# Editing a nanobody against shikimate kinase

The target is bacterial shikimate kinase: MNTVFITGFMGSGKTTVGRILSHLTGDVFVDLDEEIVRRSGMAIAQIFAMHGEEYFRQMESAILMELASKGGILALGGGAVIDAGSRKLIMKSGTVVYLRASAATLIGRLRDGSASRPLLASAVLDDFVPTMLRERSAVYEDAHLIIDTDSLTPRQVADLVINKMGRSIR

The starting nanobody, numbered sequentially along its chain, is: QVQLQESGGGLVQAGGSLRLSCAASGSNGIIEADGWYRQAPGKQREFVAISAGRDIAYAGSVKGRFTISRDNAKNTVYLQMNSLEPEDTAVYYCNVTIARRSYWGQGTQVTVSA

This is the structural model for those sequences.
């Protein structure tokens, strides 16, 4: 069974969709950022502050390599696919599914989807999201499946992924 | 109370470099996100660079010339500005997020002469 990799920018719903896919298919779900936090005992920001970006990237790549061939469903952090080696690995290890959304949709989801205070102030978010999407769209679009999610619920997204992949509901 | 001290501005000739610093005091938290904005006379404030987690966004006009960085041991954010142009003349403001609260600096003037 090939691994399903879920990619997308912050606010795209990767973890939510991944958990629904796991429930529907019986496959194990892992969020790569959550796994890094679990193994290190540190938040991502703490890892960067204490050990730097290179240390984080090495840990991220190592865990991705370990998980890539094990099957199941793996949600990747928004920056994980920037590394060309990681892209090559996931493209050959399974099915890469990009959850695509417009900047407006992503901003709306980021503002509405948190019970806690957001990482970025609203005005900063309005500058950050469109810029990052513009810079990353080509990398994200190098995927086996692209799902346009602007008008879909997370359940509808999961159902569409299952249908396009021909996976059995457990 | 968190306070931000910007420094490193000044007058420089076109083609020159400056490094801006923005030091945060009054908090034991780490900087989770940071950015630089600028405002030229008679213009609206525009973003220059925003860093959130692993992700860094640059305004198109500065990409390749400016680099944002952070030293959490010193609670300080930097903007390295290379190949400066007269159009980079502005007051530069830092923005940081600590403990999910956003804070703004008072600004530092950068003037690039022809």
């Amino acid at each position: 069974m090939n691994t399903v990799f879920i990619t997308g920018f912050m606010g795209s719903g990767k973890t939510t969709v991944g958990r629904i896919l796991s429930h529907l298919t019986g496959d194990v779900f892992v969020d790569l950022d959550e796994e890094i936090v679990r193994r290190s005992g540190m938040a991502i920001a703490q890892i960067f502050a204490m050990h730097g970006e290179e240390y984080f990237r090495q840990m991220e790549s190592a865990i991705l390599m370990e998980l890539a061939s094990k099957g199941g469903i793996l949600a990747l952090g928004g920056g994980a696919v920037i590394d060309a080696g990681s892209r090559k690995l996931i493209m050959k290890s399974g099915t890469v599914v990009y959850l695509r959304a417009s900047a407006a949709t992503l901003i709306g989801r980021l503002r509405d989807g948190s019970a806690s205070r957001p990482l970025l102030a609203s005005a900063v978010l309005d500058d950050f999201v469109p810029t990052m999407l513009r810079e990353r769209s080509a990398v994200y679009e190098d995927a086996h499946l692209i799902i346009d999610t602007d008008s879909l619920t997370p359940r509808q997204v999961a159902d569409l992924v299952i249908n396009k992949m021909g996976r059995s509901i457990r | 109370q968190v306070q931000l001290q910007e420094s490193g501005g000044g007058l420089v000739q076109a083609g020159g470099s400056l490094r801006l610093s923005c030091a945060a005091s009054g908090s034991n938290g780490i900087i989770e996100a940071d950015g630089w904005y600028r405002q030229a006379p008679g213009k609206q404030r525009e973003f220059v660079a925003i860093s959130a987690g692993r992700d860094i966004a640059y305004a198109g006009s500065v990409k390749g010339r400016f680099t944002i960085s952070r030293d959490n041991a010193k609670n300080t954010v930097y903007l390295q500005m290379n190949s400066l142009e007269p159009e980079d003349t502005a007051v530069y403001y830092c923005n940081v997020t600590i403990a999910r609260r956003s804070y703004w600096g008072q600004g530092t003037q950068v003037t690039v002469s022809a």

Every structure and binding effect described here is a computed prediction rather than a measurement.

## 1. D55Y

In the binder's CDR2, D55 forms a salt bridge with target R136 and rests against F128 and M132. In which direction does D55Y push predicted binding?

Steeply downward, so the starting design remains our baseline. The variant has no reliable docked position. Tyrosine gives up the charge that pairs with R136 and adds a bulky ring, and either could be responsible.

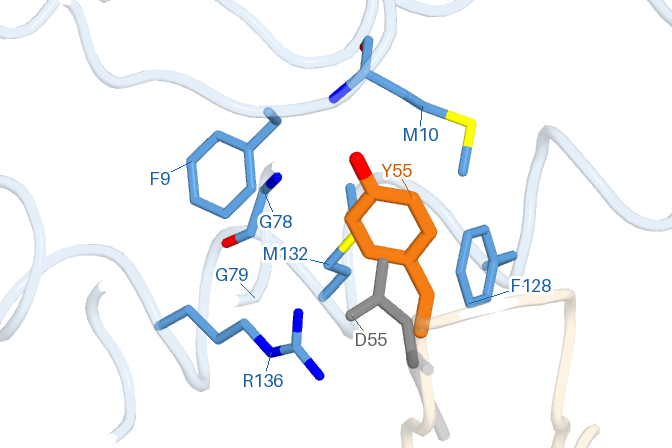
D55Y near target F128, M132 and R136, with the old side chain gray, the new one orange and target residues blue. Dashes in these pictures mark polar contacts in a single prediction; the description keeps to bonds found in a majority of the models.

## 2. R100E

The binder's R100, in CDR3, lies against target R117 and L119 and hydrogen-bonds to the R117 backbone. How would you describe the impact of R100E on predicted binding?

Negligible, most likely, and we keep the arginine. Glutamate loses the hydrogen bond and the L119 contact but forms a salt bridge with R117, which may roughly repay the loss.

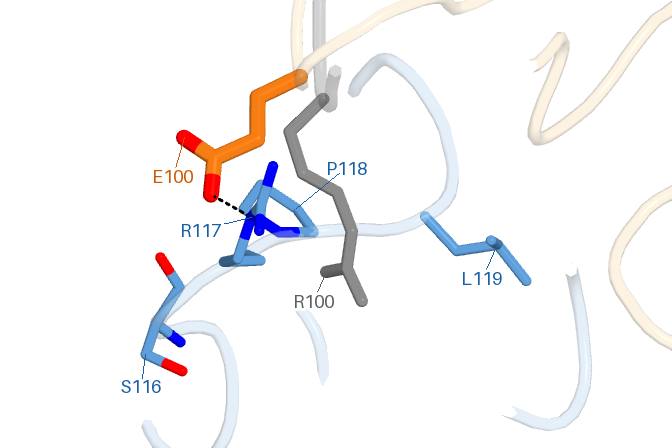
R100E beside target R117, P118 and L119.

## 3. Y58P

The binder's Y58, in CDR2, only grazes target T131 and E135. What does Y58P do to predicted affinity?

It reduces it drastically, and the edit is dropped. No convincing complex emerges. Such faint contacts hardly explain the loss, but proline restricts the backbone and removes a hydrogen-bond donor, so it may distort the strand carrying binder D55 and A57.

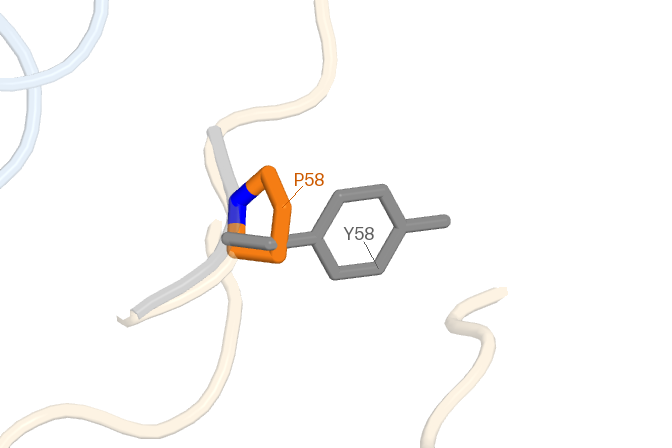
Y58P, with no target residue close enough to be drawn.

## 4. T97D and S102K

In CDR3, the binder's T97 hydrogen-bonds to the backbone of target L119, while S102 brushes target A121. Do T97D and S102K improve the fit?

No, predicted binding worsens greatly, and neither is kept. The binder's placement becomes uncertain. Two new charges beside a largely nonpolar target loop may be costly, though we cannot separate their effects.

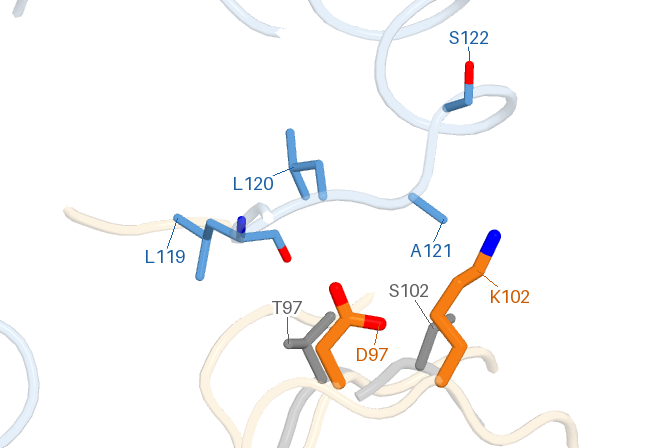
T97D and S102K laid onto the baseline's pose, near target L119, L120, A121 and S122.

## 5. A33P and I50A

The binder's A33, in CDR1, skims target L119 and L120. Its I50, in CDR2, sits against target V124, D127 and F128. Do A33P and I50A help or harm predicted binding?

Neither, really, so the baseline stands. A50 keeps only the F128 contact, but binder P33 and N95 now reach V124. Smaller contacts come and go elsewhere, and the neighbours may be compensating for the missing isoleucine.

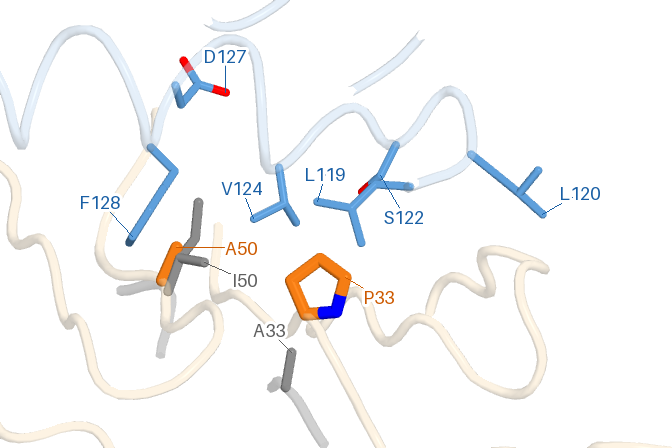
A33P and I50A near target L119, L120, V124, D127 and F128.

## 6. I50F

Now I50F puts an aromatic ring where the binder's isoleucine meets target V124, D127 and F128. What is the consequence for predicted binding?

Severely reduced binding, with no trustworthy pose, and isoleucine stays. Since alanine was tolerated alongside A33P, the likely problem is space: the ring may not fit against this stretch of the target.

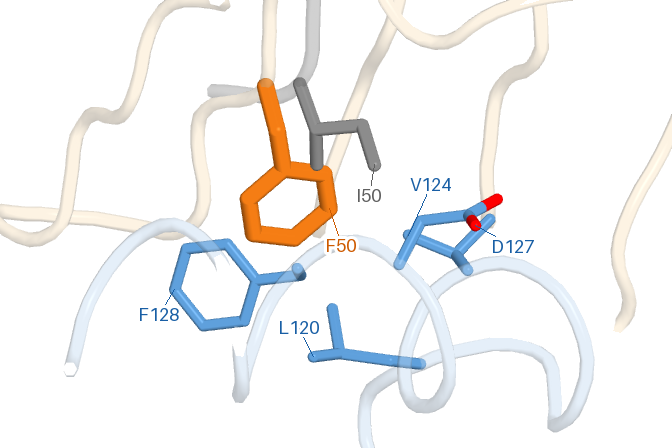
I50F among target L120, V124, D127 and F128.

## 7. I56M and R100L

The binder's I56, in CDR2, lightly touches target M132 and E135, and its R100 holds the target R117 backbone. Which way do I56M and R100L push predicted binding?

Far downward, and both are discarded. The model cannot place this variant with confidence. Leucine's side chain can form neither a hydrogen bond nor a salt bridge with R117, but the methionine could equally be at fault.

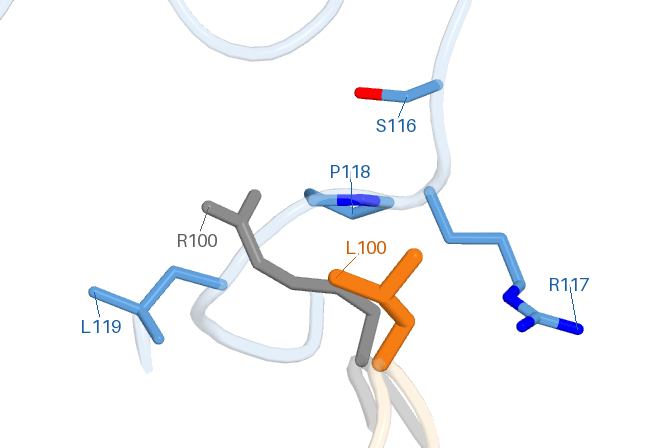
R100L laid onto the baseline's pose, beside target R117, P118 and L119.

## 8. I50G and R100V

I50G removes the binder side chain facing target V124, D127 and F128, while R100V shortens the one facing target R117 and L119. What is their impact on predicted binding?

Probably negligible, and the baseline is unchanged. Both new residues make only glancing contact, and the binder shifts: its F47 gains target F128 and its A52 gains M10, while a few other contacts disappear. This resettling may offset the losses.

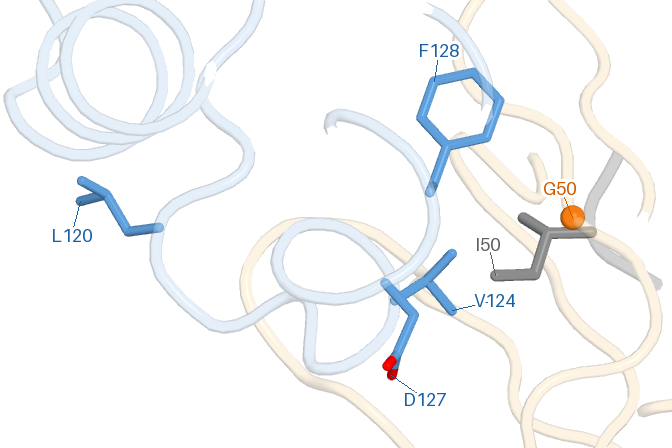
I50G near target L120, V124, D127 and F128.

## 9. R54E

The binder's R54, in CDR2, forms salt bridges with target D33 and E60 and lies along target F48 and F56. What does R54E do to predicted affinity?

It lowers it sharply, so arginine stays. No dependable binding arrangement is found. Reversing the charge beside two acidic target residues probably turns attraction into repulsion.

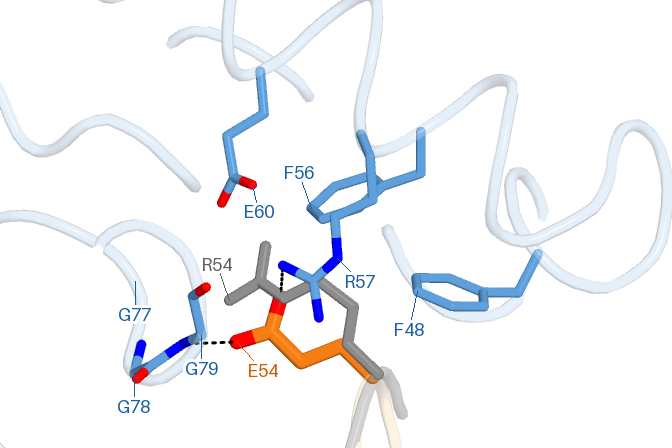
R54E near target F48, F56, R57 and E60.

## 10. R54W and R100D

R54W replaces that same salt-bridging binder arginine, and R100D replaces the one against target R117 and L119. Does this pair improve complementarity?

No, predicted binding worsens, and we keep neither. W54 spreads across target I44, F48, E53, F56, R57 and G79 but makes no salt bridges. D100 just reaches target P118, and binder D55 loses some packing against R136. Broad contact may be a poor substitute for charge pairing, although either edit could contribute.

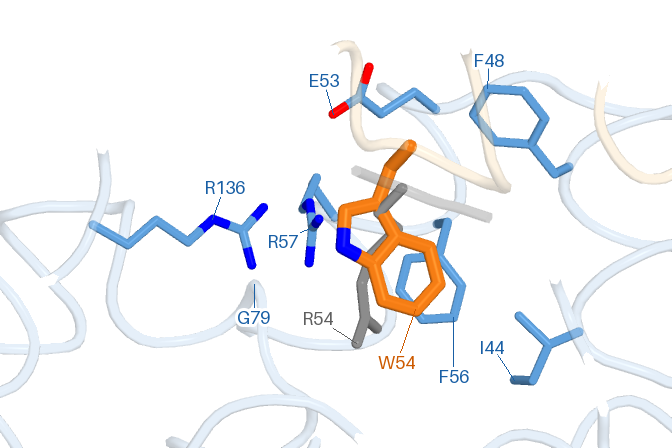
R54W among target I44, F48, E53, F56, R57 and G79.

## 11. A52F

The binder's small A52, in CDR2, contacts target L120 and F128. Does A52F help or harm predicted binding?

It helps, and this variant becomes the baseline. F52 retains both contacts and adds target M10 and L119, although binder Y37 loses its contact with V124 and its hydrogen bond to D127. The ring probably fills a hydrophobic hollow that alanine left partly empty.

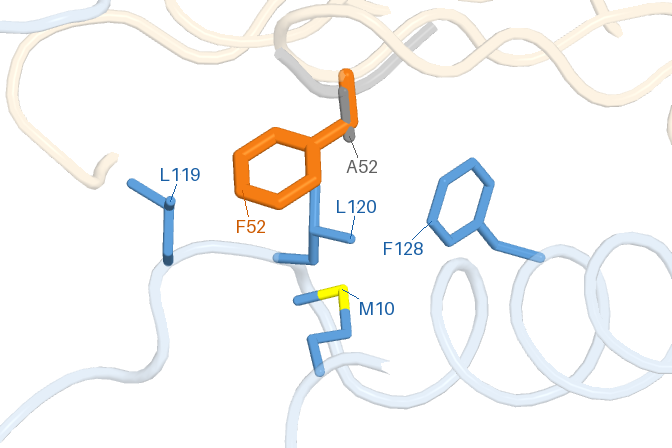
A52F among target M10, L119, L120 and F128.

## 12. I30K and A99W

In this baseline, the binder's I30, in CDR1, rests on target Q46 and A49, and its A99, in CDR3, grazes target R117. How would you summarise the predicted effect of I30K with A99W?

Reduced binding, so neither goes forward. Neither new side chain holds a steady contact. Binder R54 gains target I44, but R100 loses its hydrogen bond to R117. The pair seems to surrender more than it replaces.

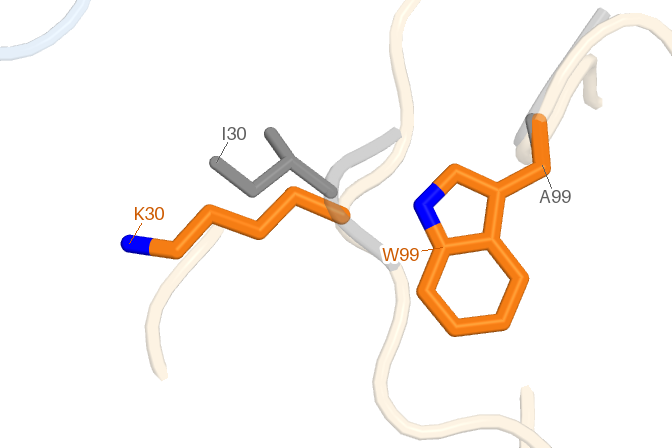
I30K and A99W with the old binder laid onto the new pose, and no target residue close enough to be drawn.

## 13. D55Y with F52 in place

The binder's D55 still pairs with target R136 and touches F128 and M132. In which direction does D55Y push predicted binding now?

A long way down again, and aspartate stays. Once more there is no credible pose. The same result on two backgrounds suggests that this site needs the negative charge, the compact size, or both.

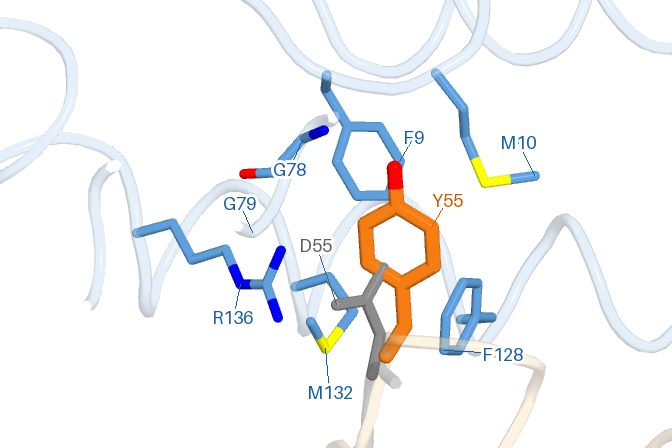
D55Y near target F128, M132 and R136.

## 14. T97G and S102R

The binder's T97 now only brushes target L119, as its S102 does target A121. How would you describe the impact of T97G and S102R on predicted binding?

Negative, most likely, and both are set aside. R102 hydrogen-bonds to the L119 backbone and lies against L119 and V124. However, G97 has no lasting contact, binder I30 loses target A49, and R100 loses its hydrogen bond. Glycine may loosen CDR3, or arginine may displace it.

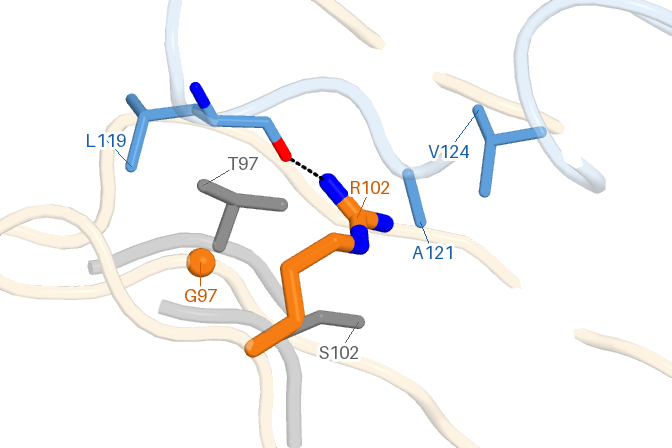
T97G and S102R near target L119, A121 and V124.

## 15. F52Y

The binder's F52 nestles among target M10, L119, L120 and F128. What does adding a hydroxyl, through F52Y, do to predicted affinity?

It leaves it about the same, and we retain phenylalanine. Y52 trades L119 for P118. Binder Y37 regains its V124 contact and D127 hydrogen bond, while R100 loses its bond to R117. The shared aromatic ring seems to be what matters.

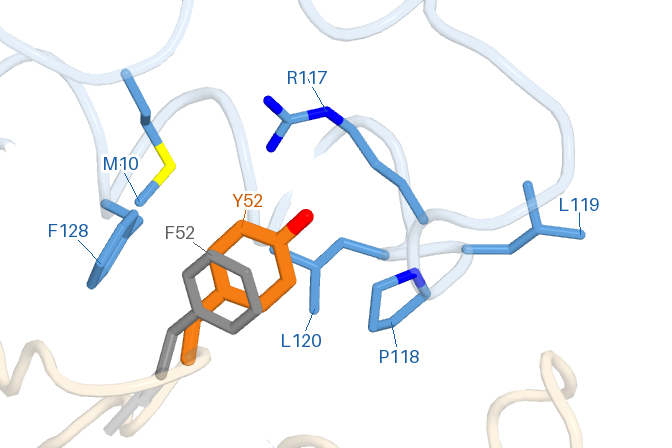
F52Y among target M10, P118, L119, L120 and F128.

## 16. R100M

The binder's R100 hydrogen-bonds to the backbone of target R117. Does R100M, on its own, improve the fit?

No, predicted binding worsens, so arginine remains. M100 only skims target P118 and L119. Losing a polar link to R117 may be the cost, which would fit the tolerance of glutamate. Yet valine was tolerated with I50G in a shifted pose, so the need appears to depend on context.

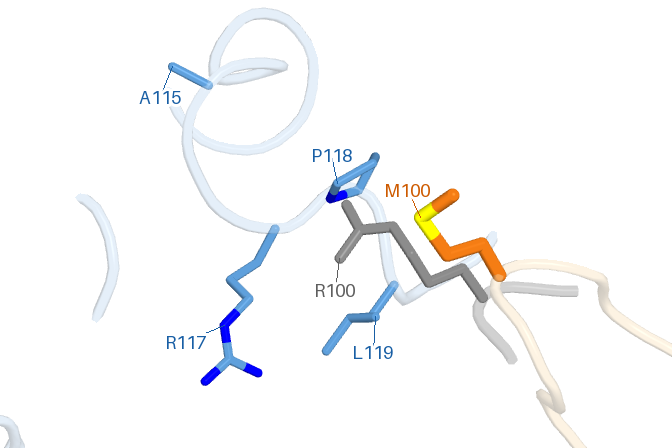
R100M beside target R117, P118 and L119.

## 17. G53L and S102L

The binder's G53, in CDR2, scarcely reaches target F48, and its S102 scarcely reaches target A121. Do G53L and S102L help or harm predicted binding?

They help, and both are carried forward. L53 settles against target I44, A45 and F48, and L102 against A121 and V124. Binder Y37 recovers its hydrogen bond to D127, while R100 loses its bond to R117. Both leucines plausibly cover exposed nonpolar surface, but we cannot credit either alone.

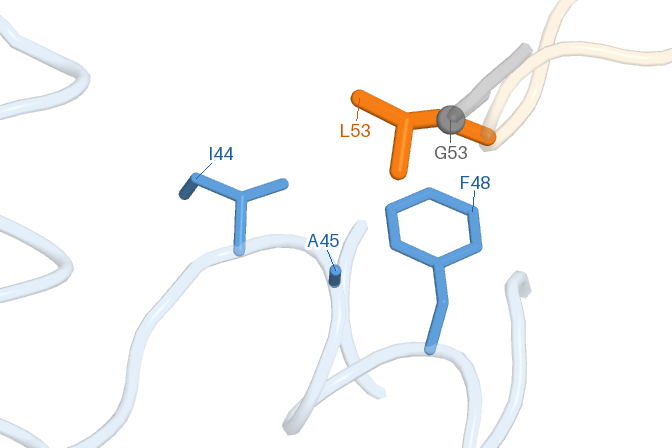
G53L beside target I44, A45 and F48.

## What does this target want from a binder?

The best design overall carries A52F, G53L and S102L. It is predicted to bind far better than the start, with moderate confidence in the modelled interface.

Its sequence is: QVQLQESGGGLVQAGGSLRLSCAASGSNGIIEADGWYRQAPGKQREFVAISFLRDIAYAGSVKGRFTISRDNAKNTVYLQMNSLEPEDTAVYYCNVTIARRLYWGQGTQVTVSA

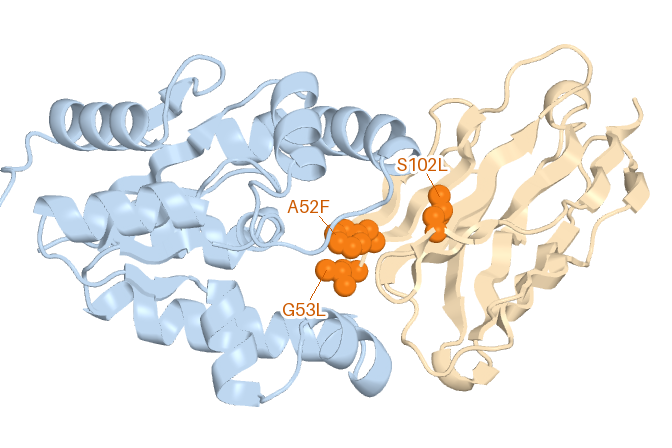
The final complex, with the target pale blue, the binder pale orange and the side chains that differ from the start as orange spheres.

The predictions favor an interface centred on CDR2. Binder position 52 suits an aromatic ring, phenylalanine or tyrosine, against target M10, L120 and F128. Position 54 favors arginine near target E60, and position 55 aspartate opposite R136. Leucines at 53 and 102, tested only together, suit the nonpolar patches around target F48 and V124.

Around this core, binder Y37, F47, I50 and A57 cover the target surface from V124 to M132, and K63 pairs with target E135, though of these only I50 was varied. Position 50 tolerates smaller residues in the combinations tried, and arginine is a reasonable default at 100.

The predictions argue against phenylalanine at 50, glutamate at 54, tyrosine at 55, proline at 58 and methionine at 100. They favor preserving the CDR2 salt bridges and adding hydrophobic bulk where a small residue faces nonpolar target surface with room to spare.